The target is a LysM repeat protein from Saccharopolyspora, or possibly one domain of it. Its binding site combines short helices with loops, offering a nonpolar patch bordered by charged side chains.

Target sequence: MTTAPTNECNTYVVQEGDTLSEIGEWFHVPWQELQRINHIQNPDLIHPGDRLLLSEDHNVCMVYQVQQGDTLTKICRDHGLNDKDDPGKLARYNHMLDPSVDQLADKLCIPQEQPPAAT

Starting minibinder, 86 residues: SLASLLARLEVLAREHETLKPEIRSAELKEAARRFERSLQSLIRRVREARRASPAEMERWERERADLKKEFFLLAAHVIDENIENQ

This is the structural model for those sequences.
């Protein structure tokens, strides 16, 4: 039984330079599903500021409470995000690429490695 | 299209320019210089092209994607360094 998505991490705000394919890859959602769910007419023309629902029937992310001493690299390591590029993607898709800040936000959205390849 | 590819490369260039003043360590500054040289080389090649074959477009899009990954990693290290140095 699927659970309706209930947490704040089930919506993503598009940033400049994003593509639907890239967003789907990070959140483990086929971009075609993102297109369908969000009624996107031309998948090449998503705009900064657009809000995308990531799933209709399950949470695709956990909400992680940032702890003292956390860095992007450590959070990735602790959550099985083991690709070299993952710390940067974590920052990107949580809107944290402002390097003038000296602390992380209080909460992060971390993709779940859930098995949703359903029909 | 070449115009779309160039626009996305230029977004990356602007993001890099906002990152550069925040880089403190020599190691990250050197990584940033290498990244900048590679990005500007690709921008120049794309800007100078009048048209591209499908194979050229695929190659240039792959180069752009790799550069984007390099940028995100650089940015994450700068952010982590700033957090650690506070």
């Amino acid at each position: 039984m699927t659970t309706a998505p209930t947490n704040e991490c089930n919506t993503y705000v598009v940033q400049e330079g994003d593509t639907l394919s890239e967003i789907g890859e990070w959140f483990h959602v086929p971009w075609q599903e993102l297109q369908r769910i969000n009624h996107i007419q031309n998948p090449d023309l998503i705009h900064p500021g657009d809000r995308l629902l990531l799933s209709e029937d399950h949470n695709v992310c956990m909400v992680y409470q940032v702890q003292q001493g956390d860095t992007l690299t450590k959070i990735c390591r602790d959550h099985g995000l083991n690709d070299k590029d993952d710390p940067g993607k974590l920052a990107r898709y949580n809107h944290m690429l402002d390097p003038s800040v000296d602390q992380l936000a209080d909460k992060l959205c971390i993709p779940q490695e859930q098995p949703p390849a359903a029909t | 299209s070449l115009a779309s590819l160039l626009a996305r490369l230029e977004v990356l260039a602007r993001e890099h320019e906002t990152l550069k003043p925040e880089i403190r360590s020599a190691e990250l500054k050197e990584a940033a210089r290498r990244f900048e040289r590679s990005l500007q080389s690709l921008i120049r090649r794309v800007r100078e092209a009048r048209r591209a074959s499908p194979a050229e477009m695929e190659r240039w899009e792959r180069e752009r994607a790799d550069l984007k990954k390099e940028f995100f990693l650089l940015a994450a290290h700068v952010i982590d360094e700033n957090i650690e140095n506070q």

Binder helix 3 lies across target T71 to T73, K84 to R92, and L97. Binder helix 1 reaches target E16, R92 and P99. All structures and binding effects here come from computation, not experiment. Each trial alters the parent sequence, meaning the best design so far.

## Trial 1: V11L and E84S

Binder V11 rests against target E16, and binder E84 against target T71. The predicted affinity class for this pair is essentially unaltered, so the parent sequence stays. L11 keeps its contact, while S84 only grazes T71. Salt bridges from binder R14 and E15 to target E16 and R92 disappear, suggesting that neither is indispensable.

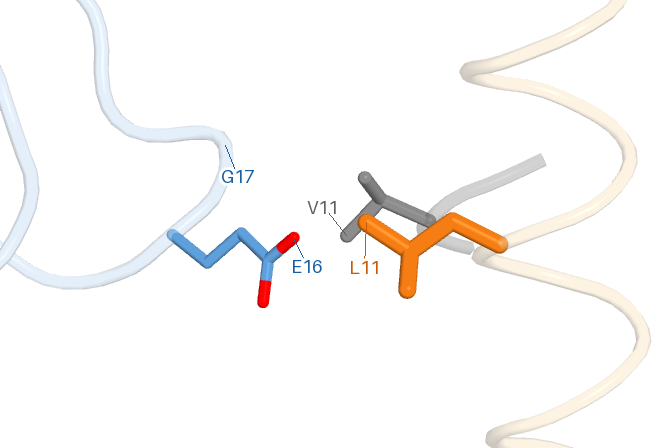
V11L beside target E16 and G17, with the old side chain gray, the new one orange and target residues blue. Here and below, any dashes link polar atoms that lie close in one sampled model; the description keeps to bonds found in a majority of the models.

## Trial 2: V11I, E15Q and D80A

Binder V11 touches target E16, E15 pairs with target R92, and D80 hydrogen-bonds to the target backbone at L72 and T73 and to the T73 side chain. When these replacements are introduced, the modelled complex is much weaker. The binder shifts, Q15 loses R92, and A80 merely touches L72. Losing the aspartate's hydrogen bonds is a likely cause, though it is not tested alone.

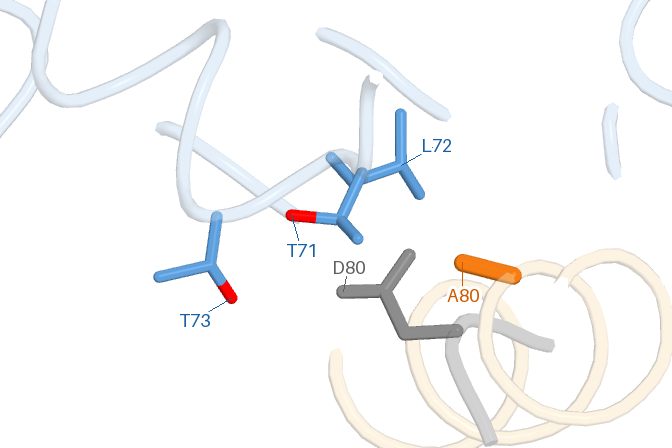
D80A beside target T71, L72 and T73.

## Trial 3: D80F and E84S

Binder D80 and E84 both lie against target T71, with D80 also supplying those hydrogen bonds. Think of this pair as a large downgrade to predicted binding. No reliable bound arrangement emerges, so new contacts cannot be described. Since E84S is tolerated in trial 1, suspicion falls on the bulky phenylalanine, which cannot replace the bonds.

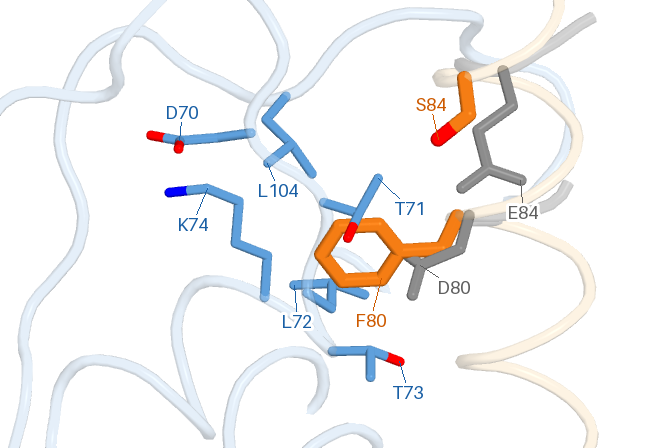
D80F and E84S laid onto the parent's pose, near target T71, L72 and T73.

## Trial 4: E22M and I79L

Binder E22 contacts target P99 and S100, while I79 meets target L72 and L97. Swap in both replacements and the binder is predicted to bind much like the parent sequence, which is retained. M22 lies against target D98 and P99, and L79 keeps both leucine partners, consistent with one aliphatic side chain standing in for another.

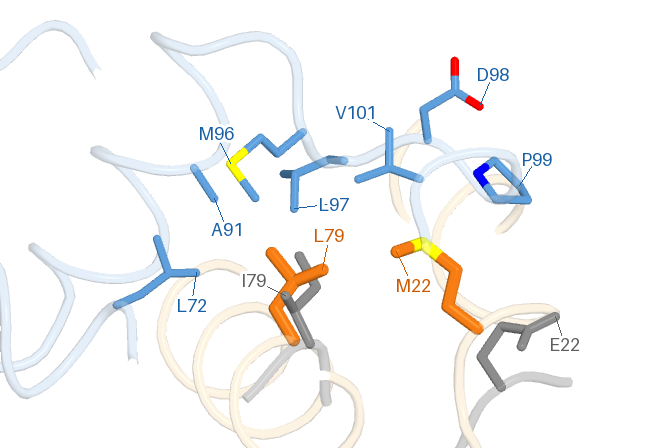
I79L and E22M near target L72, L97, D98 and P99.

## Trial 5: T18L, F72Y and D80E

Binder T18 grazes target P99, F72 covers target G88, K89, R92 and L97, and D80 bonds to target L72 and T73. This variant probably binds less strongly, according to the prediction. L18 settles against P99 and Y72 hydrogen-bonds to R92, but E80 loses the aspartate's bonds. Glutamate keeps the charge, so its extra length may be the problem.

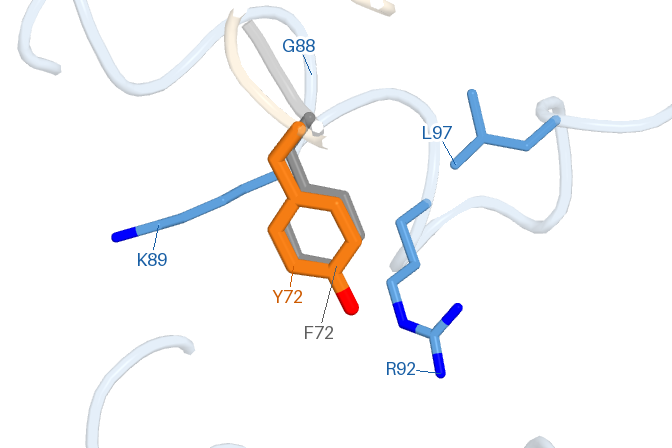
F72Y among target G88, K89, R92 and L97.

## Trial 6: V11N, E15W and K69Y

Binder V11, E15 and K69 meet target E16, R92 and D85, respectively. With these replacements, the binder is expected to bind less avidly than the parent sequence. Y69 gains a hydrogen bond to D85, but N11 hardly reaches E16, W15 has no stable partner, and binder R14 loses its salt bridge. The combined losses along helix 1 may outweigh the gain.

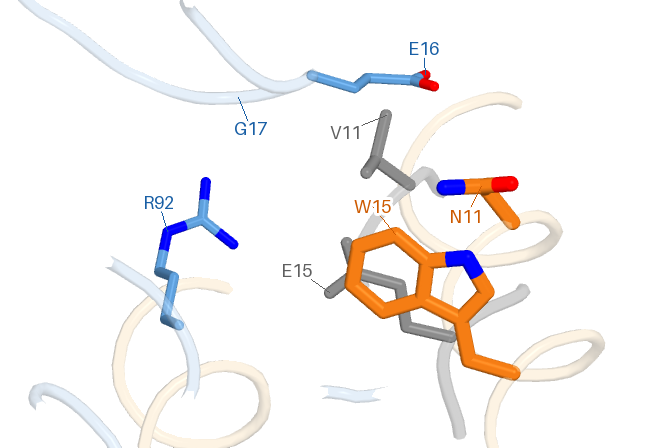
E15W and V11N near target E16, G17 and R92.

## Trial 7: I83S

Binder I83 sits against target L104. The computed affinity class for I83S is compromised. Serine only brushes target Q103 and L104, and this lone replacement suggests that the end of helix 3 needs nonpolar bulk to cover the target leucine.

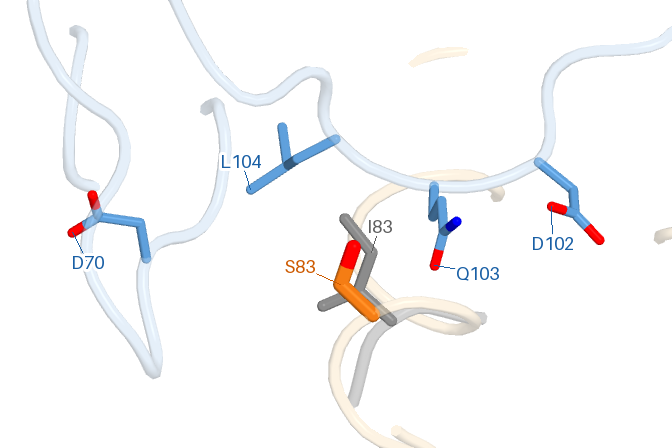
I83S near target Q103 and L104.

## Trial 8: E15F and E22D

Binder E15 pairs with target R92, and binder E22 lies along target P99 and S100. When both replacements are introduced, the predicted complex is weaker. F15 only skims target E16, and the shorter D22 makes no lasting contact. Either loss could loosen helix 1.

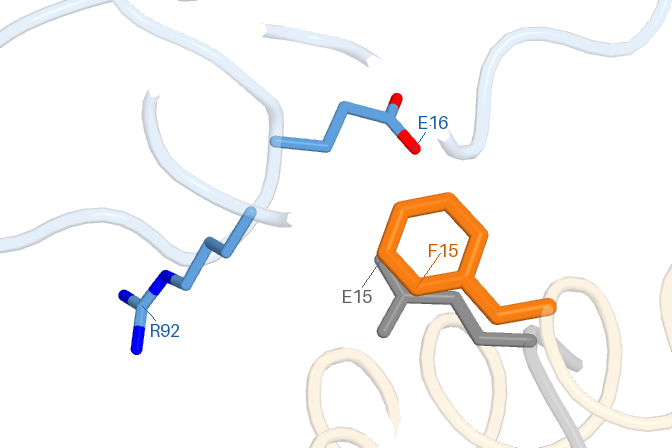
E15F near target E16 and R92.

## Trial 9: R51S, F72Y and A75L

Binder R51 is a loop residue without a stable target contact, F72 covers target G88, K89, R92 and L97, and A75 scarcely reaches L97. Think of this set as an upgrade to predicted binding. All three replacements enter the parent sequence.

S51 remains uninvolved, Y72 touches G88, R92 and L97, and L75 now fits against target L97 and P99. Filling that nonpolar space is a plausible reason, although no trial isolates it. The gain comes despite binder E15 losing its salt bridge.

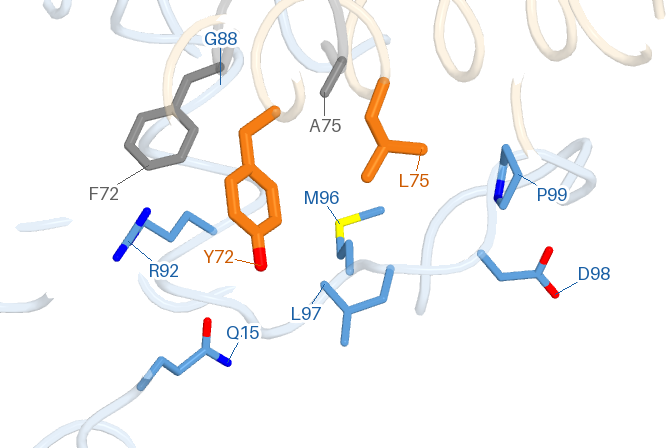
F72Y and A75L near target G88, R92, L97 and P99.

## Trial 10: K69R and E84L

Binder K69 touches target D85, and E84 touches target T71. Swap in this pair and the design ends up a stronger predicted binder, so both are carried forward. R69 adds a salt bridge to D85, while L84 keeps the T71 contact. Arginine's broad charged group may reach the carboxylate more easily, and leucine may suit the threonine's methyl group.

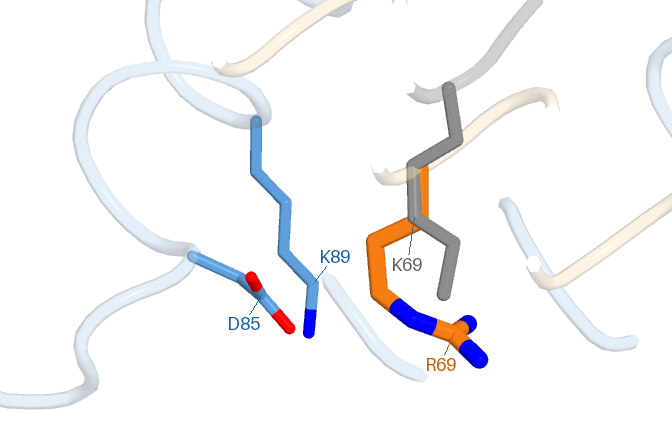
K69R beside target D85 and K89.

## Trial 11: L73I

In the current parent sequence, binder L73 contacts target P87. The L73I variant is predicted to bind more strongly and becomes the parent sequence. I73 rests on target K84 and D85, binder Y72 adds contacts with target D85 and K89, and binder E15 regains target R92. Branching nearer the backbone may seat this part of helix 3 more snugly.

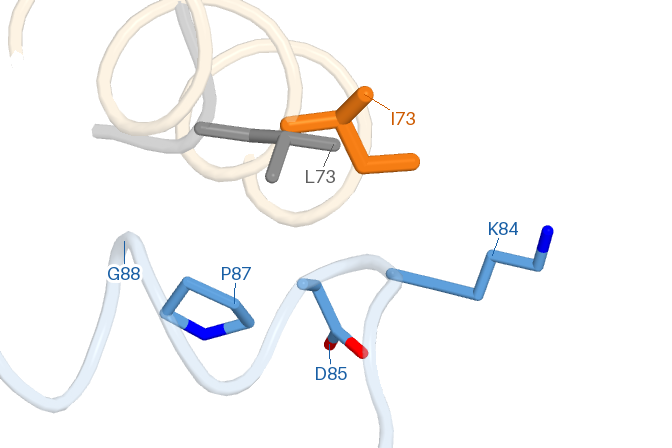
L73I near target K84, D85 and P87.

## Trial 12: L19F and E22M

Binder L19 and E22 both touch target P99, with E22 also reaching target S100. With these replacements, the binder is expected to bind far less avidly than the parent sequence. Both new residues keep the same partners, so the contacts do not explain the drop. E22M is tolerated in trial 4, which tentatively points to F19 or to the combination.

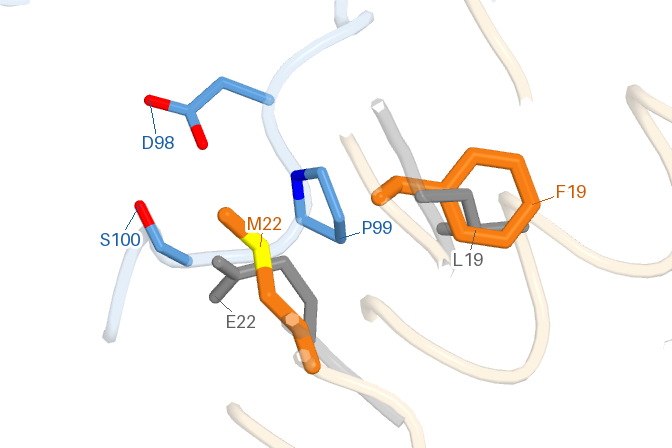
E22M and L19F near target D98, P99 and S100.

## Trial 13: L19Q and L75F

Binder L19 rests on target P99, and L75 now lies against target G88 and L97. The predicted affinity class for this pair is compromised. Q19 retains P99, while F75 reaches target A91, L97 and P99. A polar amide may suit the proline poorly, or the ring may be too large, but the contacts do not settle it.

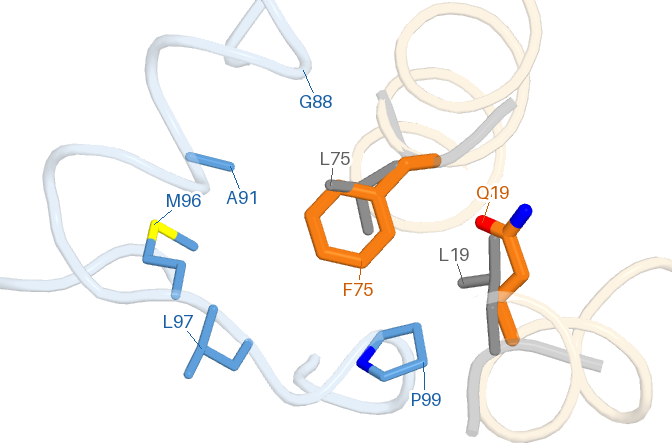
L75F and L19Q near target A91, L97 and P99.

## Trial 14: V11I, E15L and E22W

Binder V11 touches target E16 and G17, E15 pairs with target R92, and binder E22 meets target P99 and S100. When all three replacements are introduced, the modelled complex is much weaker. W22 keeps its partners, but I11 makes only glancing contact and L15 disengages. Binder Y72 and L75 also lose contacts, suggesting that the disturbance spreads to helix 3.

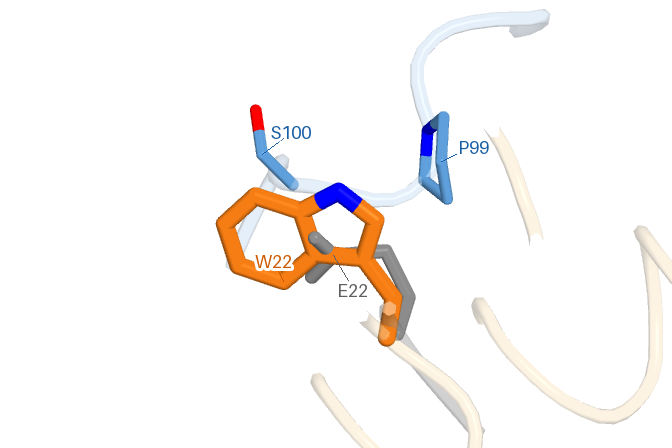
E22W beside target P99 and S100.

## Trial 15: R69Y, Y72I and L84D

Binder R69 touches target D85, Y72 spans target D85, G88, K89 and R92, and L84 meets target T71. Think of this set as a large downgrade to computed binding. Y69 moves to K89, I72 touches target W26, G88 and R92, and D84 nearly loses T71. Giving up D85 and the aromatic ring at binder position 72 may both matter, though their effects cannot be separated.

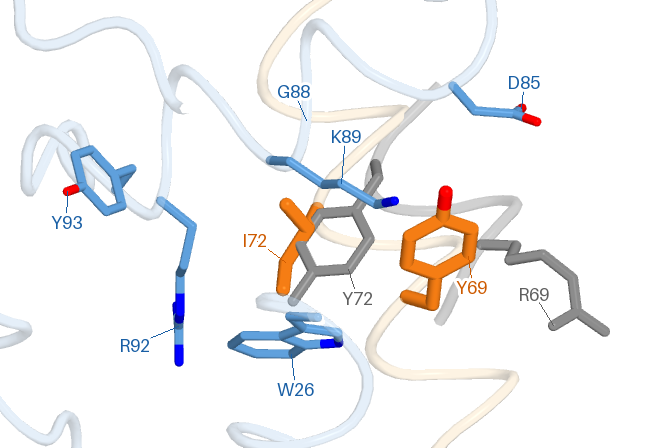
Y72I and R69Y near target W26, D85, K89 and R92.

## Trial 16: I79R

Binder I79 nestles against target L72 and P99. Swap in I79R and the design ends up a far weaker predicted binder. Arginine keeps L72 and hydrogen-bonds to the backbone of target M96, but binder L19 and E22 lose their hold on the P99 loop. A long, charged side chain in this nonpolar patch probably costs more than the bond returns.

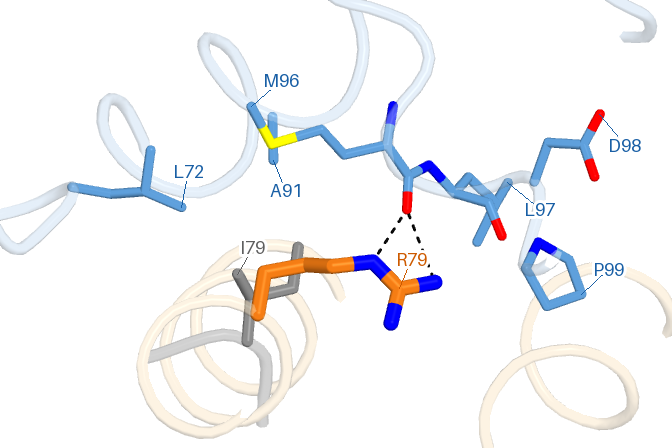
I79R near target L72, M96 and P99.

## Trial 17: E15R

Binder E15 forms a salt bridge with target R92. The E15R variant is predicted to bind much less strongly. R15 hydrogen-bonds to the backbone of target E16, while binder Y72 and L75 shed contacts. Trials 1 and 9 lose the bridge without a net penalty, so a positive charge near R92, or the accompanying rearrangement, is a likelier cause than the missing bridge alone.

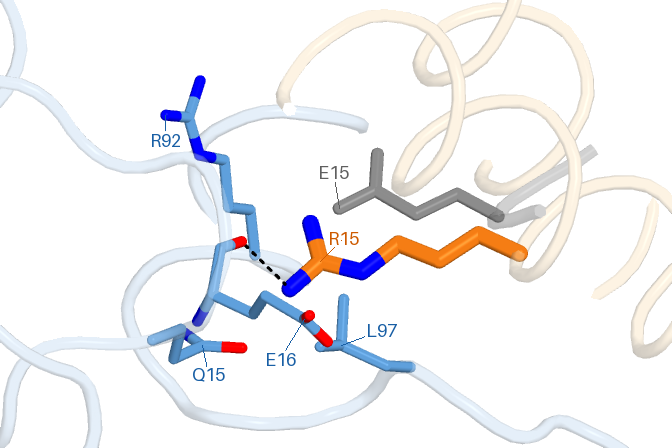
E15R near target E16 and R92.

## Trial 18: I73Q and I83L

Binder I73 lies on target K84 and D85, and I83 on target T71 and L104. With this pair, the binder is expected to bind far less avidly than the parent sequence. Q73 keeps its partners, L83 trades T71 for target Q103, and binder L75 and V78 lose target G88 and P99, respectively. Isoleucine's shape may matter at either position, though these modest changes only partly explain the drop.

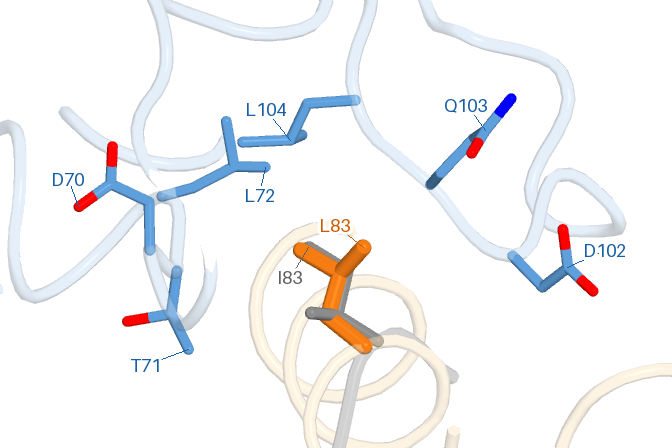
I83L near target T71, Q103 and L104.

## What this target wants

The best design comes from trial 11 and carries R51S, K69R, F72Y, L73I, A75L and E84L. It is predicted to bind far better than the start, with a confidently modelled interface.

Final sequence: SLASLLARLEVLAREHETLKPEIRSAELKEAARRFERSLQSLIRRVREARSASPAEMERWERERADLKREFYILLAHVIDENILNQ

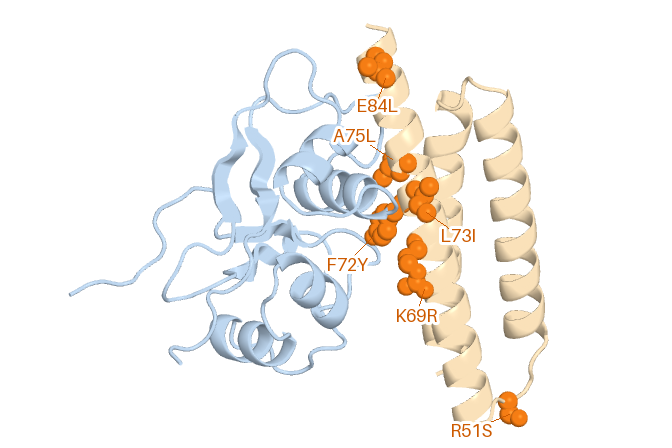
The final complex, with the target pale blue, the binder pale orange and side chains that differ from the start as orange spheres.

The predictions favor an interface carried by binder helix 3, with aspartate at position 80 bonding to target L72 and T73. Around it they favor nonpolar binder residues: isoleucine or leucine at 79, and isoleucine at 73 and 83. Leucine at 75 and 84, an aromatic ring at 72 and arginine at 69, facing target D85, also belong to the preferred design, although their support comes from combined replacements. On binder helix 1, the predictions favor keeping V11, E15 and L19, with glutamate or possibly methionine at 22.

The clearest things to avoid in the binder are arginine at 15 or 79 and serine at 83, each unfavorable on its own. Every variant that replaces binder D80, E15 or L19 also has weaker predicted binding. Throughout, the predictions favor a snug, chemically matched fit over an added hydrogen bond that disturbs the surrounding packing.